# Reading an Interface One Swap at a Time: A Nanobody Against ArsD

## The target and its site

The target is ArsD from Syntrophaceae, a trans-acting repressor of the arsenical resistance operon; the sequence used here may be only one domain of it.

Target sequence: MKTRSSIVRIFTAPLQFPCGPGTTCCSIGQSEETVNALVAAVEDLGVSVKVHNIEGDGDDLIRRFPSASDLLREFGPGITPILILNDDVVAMGVSTPEDARTVIREKLGQ

The binder is a nanobody, a single-domain antibody fragment of 118 residues. Its residues are numbered sequentially along the chain, not by an antibody scheme.

Starting binder sequence: QVQLVESGGGLVQAGGSLRLSCAASRSTFTFDTMGWYRQAPGKQRELVADITSGGSTNYADSVKGRFTIARDNAKNTAYLQMNSLKPEDTAVYYCNAKFRYRSLIQLWGQGTQVTVSS

Here is the predicted structure of the unmutated complex.
């Protein structure tokens, strides 16, 4: 039985100046398209997903997760996106939506 | 902050070569794995090559025999020699470093554009 009360929090970074106008090719951080793909892949597992921008509401919220907050301070936005299942940091810097789905699925025991 | 800094990208004609470098900006820290991923417009980021601190390498099938990865652990620097470049190698190349701190953590650089013209 899947736990529908589980919450996955995805901490994202804003894009910093891509390689040129209309491109996302040279940036740390995630485009809206990338964030939407991450959300869709993880929501497919039947969990609630919330997105927090580390320069927006995520700046303060991430302090509730000290291991993630400490590493973000040391390494900066290059370790985003950060995936947290309930209170547990599951992964940082996840490469693709499918990798995100896989690591959350494993932690849920699905 | 410890950041990965890529260099060596640019525009090159098909058949040419480029050498990418990636250095950690201020680290006495040795990463477990360093490597490169690439992303072309409209595609997902894919592994190109990586190398462990012990020197074990892994390559995408599409680059085997043309690309060579190396690292200098003392400098926390990885190098990607790209030979016999093709237009399909055109992408942003992202340096990636992996380490474990309670969970697996990946650190990304900002990327460097490689453009291969015919």
């Amino acid at each position: 039985m899947k736990t529908r009360s589980s919450i996955v929090r995805i901490f994202t970074a804003p894009l910093q100046f891509p390689c040129g106008p209309g491109t996302t090719c040279c940036s740390i951080g995630q485009s809206e398209e990338t964030v939407n793909a991450l959300v869709a892949a993880v929501e497919d597992l039947g969990v609630s997903v919330k997105v927090h921008n580390i320069e927006g509401d995520g700046d303060d919220l991430i302090r509730r997760f000290p291991s993630a907050s400490d590493l973000l301070r040391e390494f900066g936005p290059g370790i985003t996106p950060i995936l947290i299942l309930n209170d547990d940091v599951v992964a940082m810097g996840v490469s693709t939506p499918e990798d995100a789905r896989t690591v959350i699925r494993e932690k849920l025991g699905q | 902050q410890v950041q990965l800094v890529e260099s060596g990208g640019g525009l090159v004609q098909a058949g040419g070569s480029l050498r990418l470098s990636c250095a950690a900006s201020r680290s006495t820290f040795t990463f477990d794995t360093m490597g490169w991923y690439r992303q072309a417009p409209g595609k997902q980021r894919e592994l190109v090559a990586d190398i462990t601190s012990g020197g074990s390498t892994n390559y995408a099938d599409s680059v085997k025999g043309r690309f060579t990865i190396a690292r200098d652990n003392a400098k926390n620097t990885a190098y990607l020699q790209m030979n016999s470049l093709k237009p399909e190698d055109t992408a942003v190349y992202y340096c990636n470093a992996k380490f474990r701190y309670r969970s697996l953590i990946q650190l990304w650089g900002q990327g460097t554009q490689v453009t291969v013209s015919s």

Structures and outcomes alike were computed, with effects judged from modelled interfaces and never tested at the bench.

The modelled site combined a helix carrying target Leu71, Glu74 and Phe75, a strand ending near target Met92, and loops including target Ser27, Ile28, Gly78, Ile79, Gly93 and Ser95. Much of this surface was nonpolar, and the loops and strand also offered backbone groups for hydrogen bonding.

The starting binder met it mostly with CDR3, its third variable loop. Binder Phe99 lay against target Phe75, Tyr101 against Leu71, Ile105 against Leu71, Ile79 and Met92, and Leu107 against Phe75, Gly78 and Ile79. Framework residues helped at the edges: Gln1 and Val2 near target Glu74 and Phe75, Trp108 at Gly78, Gly93 and Ser95, and Gln110 at Ser27 and Ile28. The backbones of binder Val2, Gln106, Trp108 and Gln110 hydrogen-bonded to the target backbone.

Each mutant below was built on the running best and replaced it only if predicted to be better.

## p.Leu107Pro

Under the p.Leu107Pro variant, interaction with the target was predicted to be strongly disfavoured, so the running best kept leucine. Leu107, in CDR3, had touched target Phe75, Gly78 and Ile79. With proline, the model gave no reliable placement of the binder. Proline's ring restricts the backbone, which may have suited this part of the loop poorly.

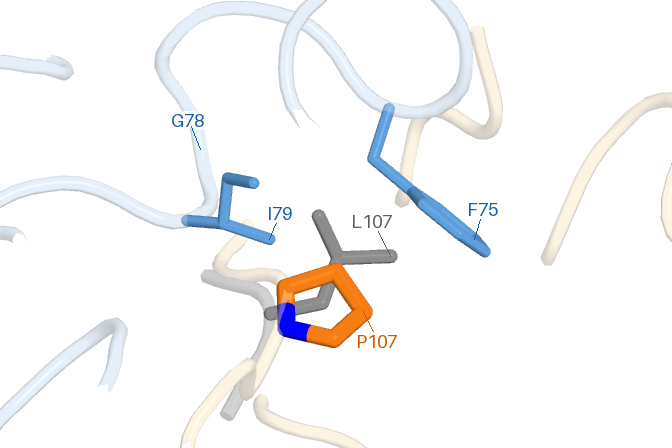
Close-up of p.Leu107Pro laid onto the earlier design's pose, with the old side chain in gray, the new one in orange and target Phe75, Gly78 and Ile79 in blue. In every panel, a dashed line is a polar contact in that particular model; only those that persist from model to model count as bonds in the text.

## p.Gln106Glu

p.Gln106Glu — predicted call: far worse. The running best was unchanged. Gln106, next door in CDR3, had made a backbone-to-backbone hydrogen bond with target Met92 and rested on Gly93. The mutant had no dependable modelled pose. Glutamate is similar in size to glutamine but negatively charged, and neither of those target neighbours offers a positive charge to balance it; that may be why the swap failed.

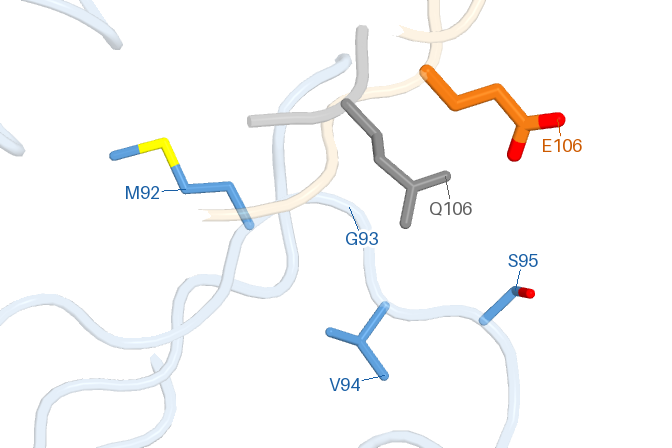
Close-up of p.Gln106Glu with target Met92, Gly93, Val94 and Ser95.

## p.Phe99Leu

Once p.Phe99Leu was introduced, the binder became a much weaker binder by prediction, and the swap was dropped. Phe99 sits early in CDR3, where its ring had lain against target Phe75. The leucine mutant could not be placed with confidence. Leucine is nonpolar too, but it has no aromatic ring, so the loss may reflect a need for that flat, broad group beside the target's own phenylalanine.

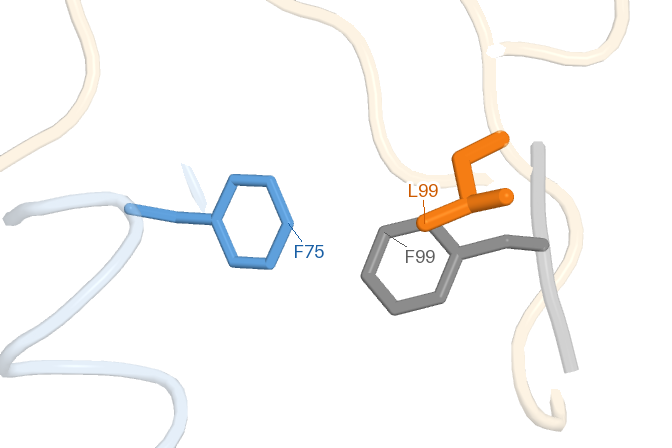
Close-up of p.Phe99Leu with target Phe75.

## p.Arg102Trp

Under the p.Arg102Trp variant, interaction with the target was predicted to be strongly disfavoured, and arginine stayed. Arg102, in the middle of CDR3, had only grazed target Ser67. Tryptophan exchanged a long, positively charged side chain for a bulky aromatic one, and the model lost its grip on where the binder sat. So slight a starting contact does not explain so large a drop.

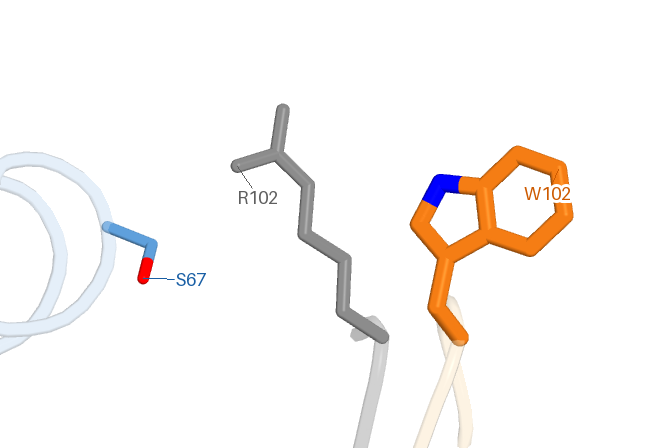
Close-up of p.Arg102Trp laid onto the earlier design's pose, with target Ser67.

## p.Leu107Phe

p.Leu107Phe — predicted call: far worse. The running best still carried leucine. This mutant returned to the CDR3 residue that touched target Phe75, Gly78 and Ile79, this time keeping it nonpolar but making it larger. Again no trustworthy pose emerged. Nonpolar character alone was evidently not enough in the model; the added bulk of the ring may have been too much for the space available.

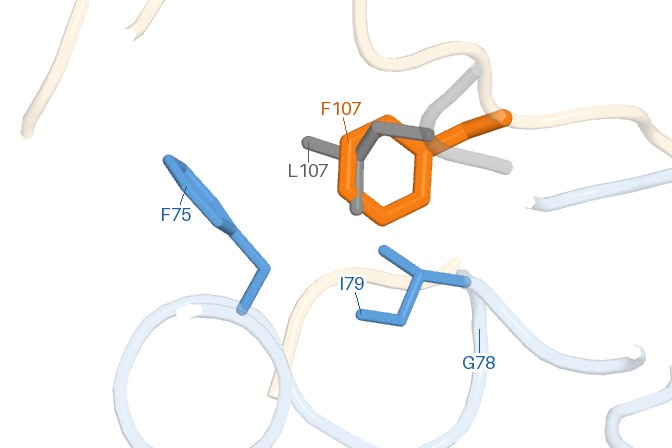
Close-up of p.Leu107Phe with target Phe75, Gly78 and Ile79.

## p.Leu104Gly

Once p.Leu104Gly was introduced, the binder became a much weaker binder, according to the prediction, and the swap was rejected. Leu104, in CDR3, had come only marginally near target Ala91 and Met92. Glycine removed the whole side chain, and the modelled pose became unreliable. The small contact cannot account for this; glycine's extra flexibility may have loosened the loop itself.

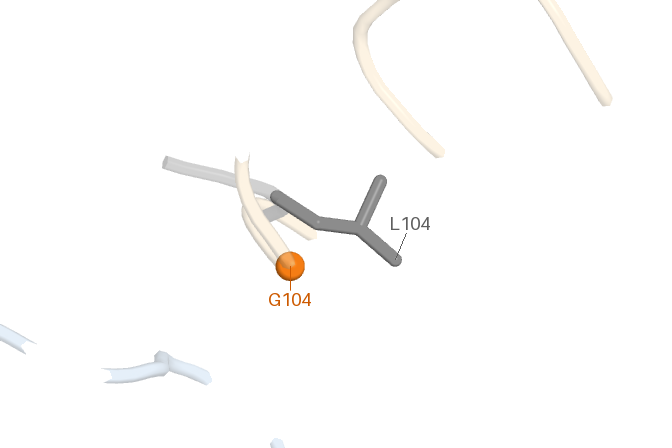
Close-up of p.Leu104Gly laid onto the earlier design's pose, with no target residue close enough to be drawn.

## p.Ser103Leu

Under the p.Ser103Leu variant, interaction with the target was predicted to be essentially unaffected, so the running best stayed as it was. Ser103, in CDR3, had made only marginal contact with target Val89 and Val90. Leucine settled against Val89, as a larger nonpolar side chain can, but binder Leu107 lost its contact with target Phe75. The gain and the loss may roughly have cancelled out.

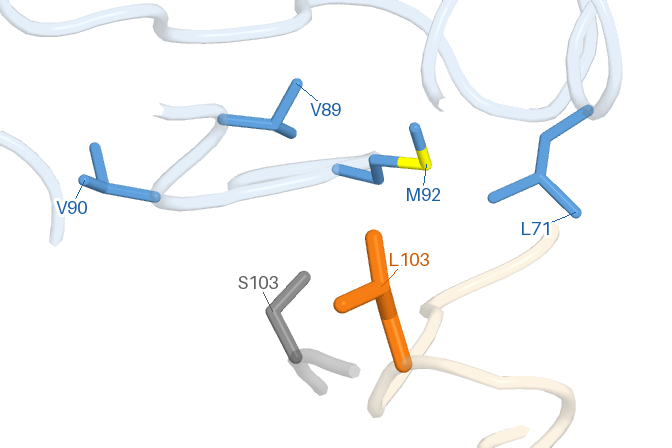
Close-up of p.Ser103Leu with target Leu71, Val89, Val90 and Met92.

## p.Tyr101Thr

p.Tyr101Thr — predicted call: better. This mutant became the new running best. Tyr101, in CDR3, had lain against target Leu71, whereas the smaller threonine made no steady contact with the target at all.

The gains came from elsewhere in the binder. Phe31, in CDR1, now reached target Phe75, Ser103 reached Val90, and the backbone of Leu104 hydrogen-bonded to that of Met92. In exchange, Gln1 lost Gly76 and Ile105 lost Ile79. One reading is that removing a bulky side chain let its neighbours settle closer.

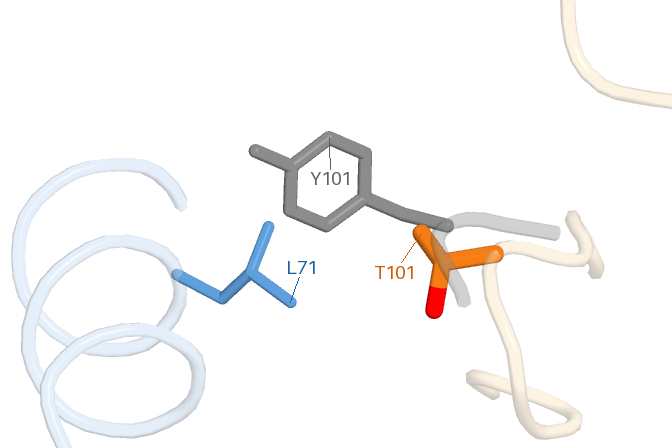
Close-up of p.Tyr101Thr with target Leu71.

## p.Leu104Ala

Once p.Leu104Ala was introduced, the binder became a much weaker binder in the prediction, and Leu104 was retained. In the new running best, this residue's backbone was hydrogen-bonded to target Met92. Alanine also has a backbone able to form such bonds, yet the pose was no longer dependable. The listed contact therefore does not explain the result. As with glycine here, much of the side chain's bulk was gone, and that may matter to the loop's shape.

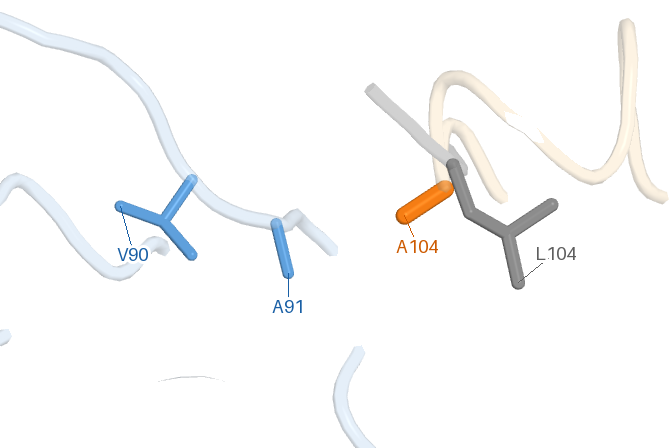
Close-up of p.Leu104Ala laid onto the earlier design's pose, with target Val90 and Ala91.

## p.Leu107Gln

Under the p.Leu107Gln variant, interaction with the target was predicted to be strongly disfavoured; the running best held. Leu107 still lay against target Phe75, Gly78 and Ile79. Glutamine is not far from leucine in size but is polar, and the model found no convincing placement. A polar group facing Phe75 and Ile79 probably gives up favourable nonpolar contact.

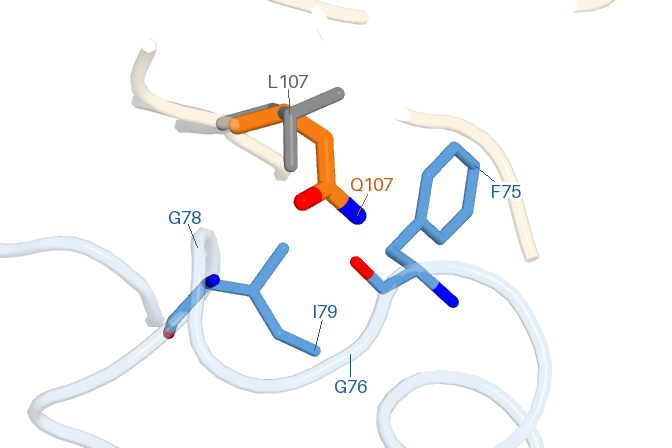
Close-up of p.Leu107Gln laid onto the earlier design's pose, with target Phe75, Gly76, Gly78 and Ile79.

## p.Phe29Leu

p.Phe29Leu — predicted call: worse. The drop was plain but short of a collapse, and phenylalanine was kept. Phe29, in CDR1, touched target Phe75, and leucine still did.

The surroundings changed more. Phe31 lost Phe75, Ser103 lost Val90, and Leu104 lost its backbone hydrogen bond with Met92, while Gln113 picked up Cys25. Losing the ring at position 29 may have disturbed how the neighbouring loops settled.

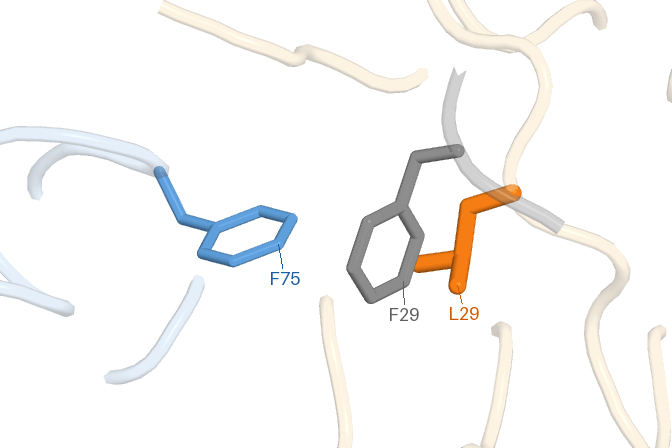
Close-up of p.Phe29Leu with target Phe75.

## p.Phe99Leu, on the p.Tyr101Thr background

Once p.Phe99Leu was introduced into the newer running best, the binder again became a much weaker binder by prediction, and the swap was turned down. Phe99 now touched target Leu71 as well as Phe75. Leucine again left the model without a reliable pose. The changed background did not rescue it, which fits the earlier inference that an aromatic ring matters here.

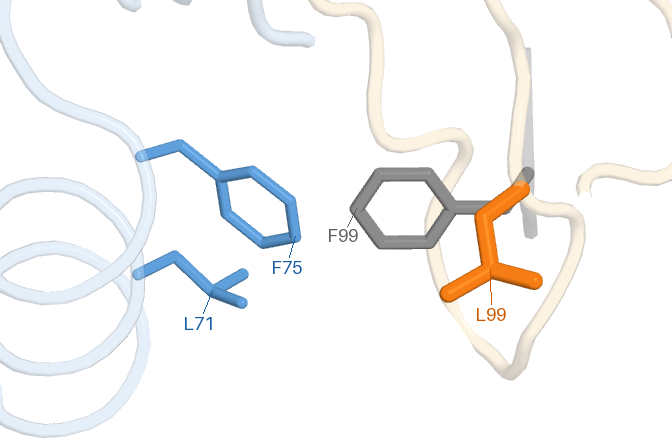
Close-up of p.Phe99Leu laid onto the earlier design's pose, with target Leu71 and Phe75.

## p.Phe99Met

Under the p.Phe99Met variant, interaction with the target was predicted to be strongly disfavoured, and Phe99 remained. Methionine is long, flexible and nonpolar, so it might have been expected to cover target Leu71 and Phe75. Instead the binder's position became uncertain. Like leucine, methionine lacks an aromatic ring, and that shared absence is the simplest explanation.

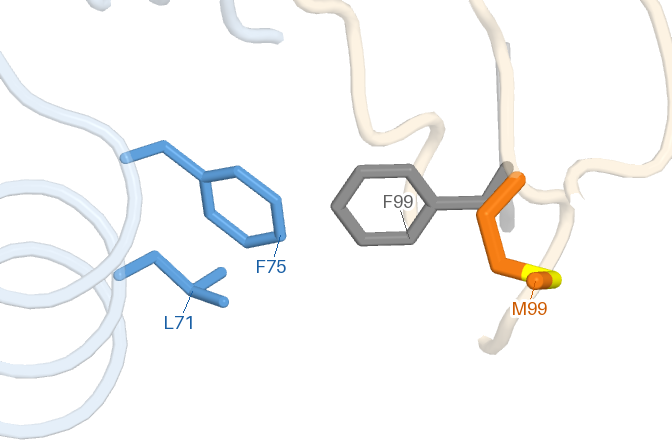
Close-up of p.Phe99Met laid onto the earlier design's pose, with target Leu71 and Phe75.

## p.Leu107Tyr

p.Leu107Tyr — predicted call: far worse. Leucine stayed in the running best, against target Phe75, Gly78 and Ile79. Tyrosine brought a ring plus a hydroxyl group, and no firm pose was obtained. It is larger than leucine, as phenylalanine is, so the same shortage of room may apply.

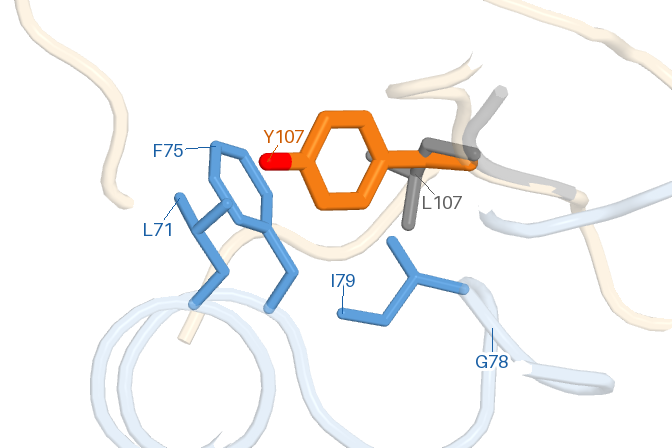
Close-up of p.Leu107Tyr laid onto the earlier design's pose, with target Leu71, Phe75, Gly78 and Ile79.

## p.Phe31Ile

Once p.Phe31Ile was introduced, the binder was predicted to become a much weaker binder, and the running best kept its phenylalanine. Phe31, in CDR1, was touching target Phe75. Isoleucine preserved the nonpolar character but not the ring, and confidence in the pose was lost. An aromatic partner for Phe75 may be what was missed.

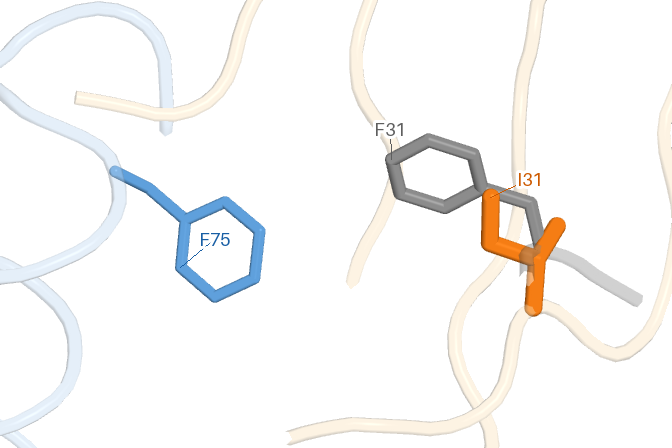
Close-up of p.Phe31Ile with target Phe75.

## p.Leu107Phe, on the p.Tyr101Thr background

Under the p.Leu107Phe variant, tried now on the newer running best, interaction with the target was again predicted to be strongly disfavoured. Leu107 had the same three target neighbours as before: Phe75, Gly78 and Ile79. Phenylalanine once more left the pose unsettled. Thinning out position 101 had not made the larger side chain acceptable, consistent with a limit on size at 107.

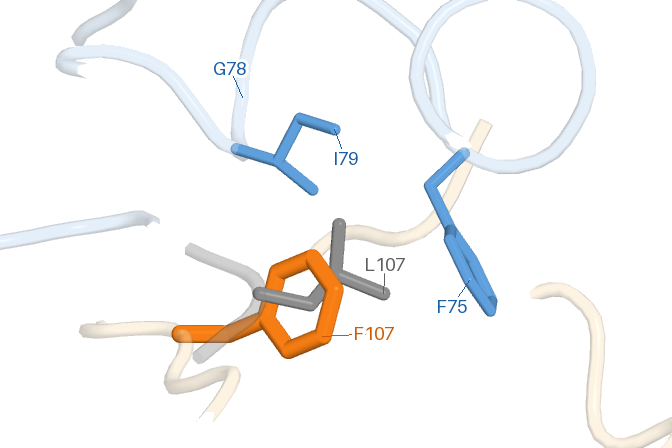
Close-up of p.Leu107Phe with target Phe75, Gly78 and Ile79.

## p.Phe99Asn

p.Phe99Asn — predicted call: far worse. The running best was retained. Asparagine replaced the ring facing target Leu71 and Phe75 with a small polar group, and the binder could not be placed convincingly. Here both the aromatic ring and the nonpolar character were gone, leaving little to suit two nonpolar neighbours.

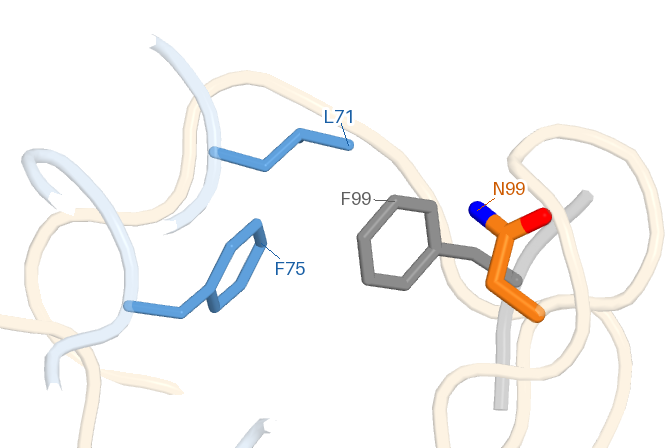
Close-up of p.Phe99Asn with target Leu71 and Phe75.

## p.Leu107Asp

Once p.Leu107Asp was introduced, the binder became a much weaker binder, as predicted from the model, and Leu107 survived again. Aspartate put a negative charge where leucine had touched target Phe75, Gly78 and Ile79. No credible pose resulted. A charge is costly to bury against nonpolar groups, which is a likely reason.

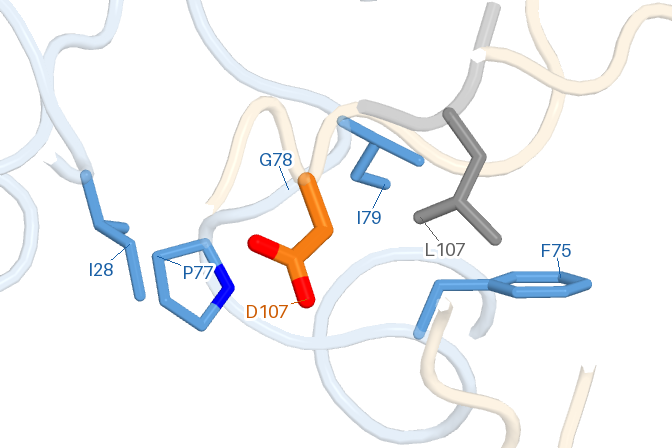
Close-up of p.Leu107Asp laid onto the earlier design's pose, with target Ile28, Phe75, Pro77, Gly78 and Ile79.

## p.Ile105Val

Under the p.Ile105Val variant, interaction with the target was predicted to be favoured, and the mutant became the new running best. Ile105, in CDR3, had rested on target Leu71 and Met92. Valine, slightly smaller but equally nonpolar, kept Met92, gave up Leu71 and touched Ile79. Away from the swap, framework Gln44 gained a hydrogen bond to target Glu98. The smaller side chain may simply have fitted better, though the contacts cannot separate that from the gain at Gln44.

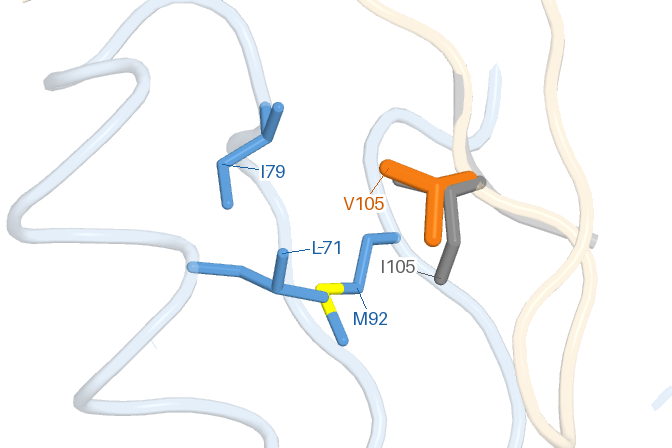
Close-up of p.Ile105Val with target Leu71, Ile79 and Met92.

## The final design

The overall best was the starting binder carrying p.Tyr101Thr + p.Ile105Val. It was predicted to be far better than the start, with a confidently modelled interface.

Final binder sequence: QVQLVESGGGLVQAGGSLRLSCAASRSTFTFDTMGWYRQAPGKQRELVADITSGGSTNYADSVKGRFTIARDNAKNTAYLQMNSLKPEDTAVYYCNAKFRTRSLVQLWGQGTQVTVSS

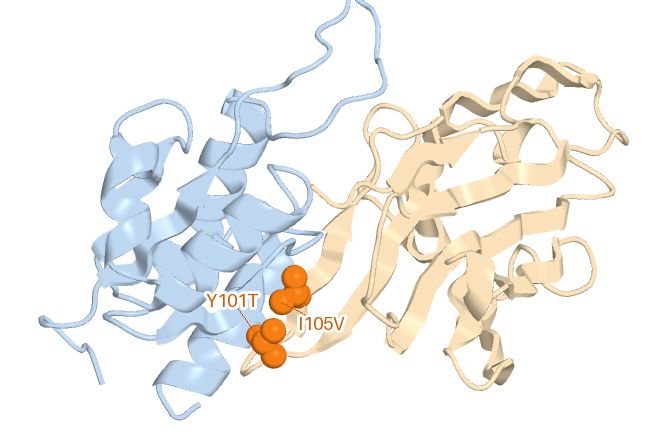
The whole final complex, with the target in pale blue, the binder in pale orange and the side chains that differ from the start as orange spheres.

## What this target wants from a binder

The predictions favor a nonpolar CDR3 core with closely matched sizes. At 107, against target Phe75, Gly78 and Ile79, they favor leucine: proline, glutamine, aspartate, phenylalanine and tyrosine all failed badly. Polar, charged or larger side chains are best avoided there.

Around target Phe75, the predictions favor aromatic residues. Phenylalanine at 99 outperformed leucine, methionine and asparagine, and phenylalanine at 31 outperformed isoleucine. At 29, leucine was worse but not ruinous.

At 105, valine was favored over isoleucine beside target Ile79 and Met92. At 101, threonine was favored over tyrosine despite losing its own contact, a reminder that a side chain can touch the target and still not be the best choice.

Position 106 favored neutral glutamine over glutamate, next to target Met92 and Gly93. Leucine at 104 and arginine at 102 also seem worth keeping, though their contacts do not show why. Position 103 looked tolerant, at least of leucine in the original background.

Finally, the model relied on backbone hydrogen bonds from binder Val2, Leu104, Gln106, Trp108 and Gln110. No swap tested those bonds in isolation, so preserving the loop shape that supports them is a sensible precaution, not a proven rule.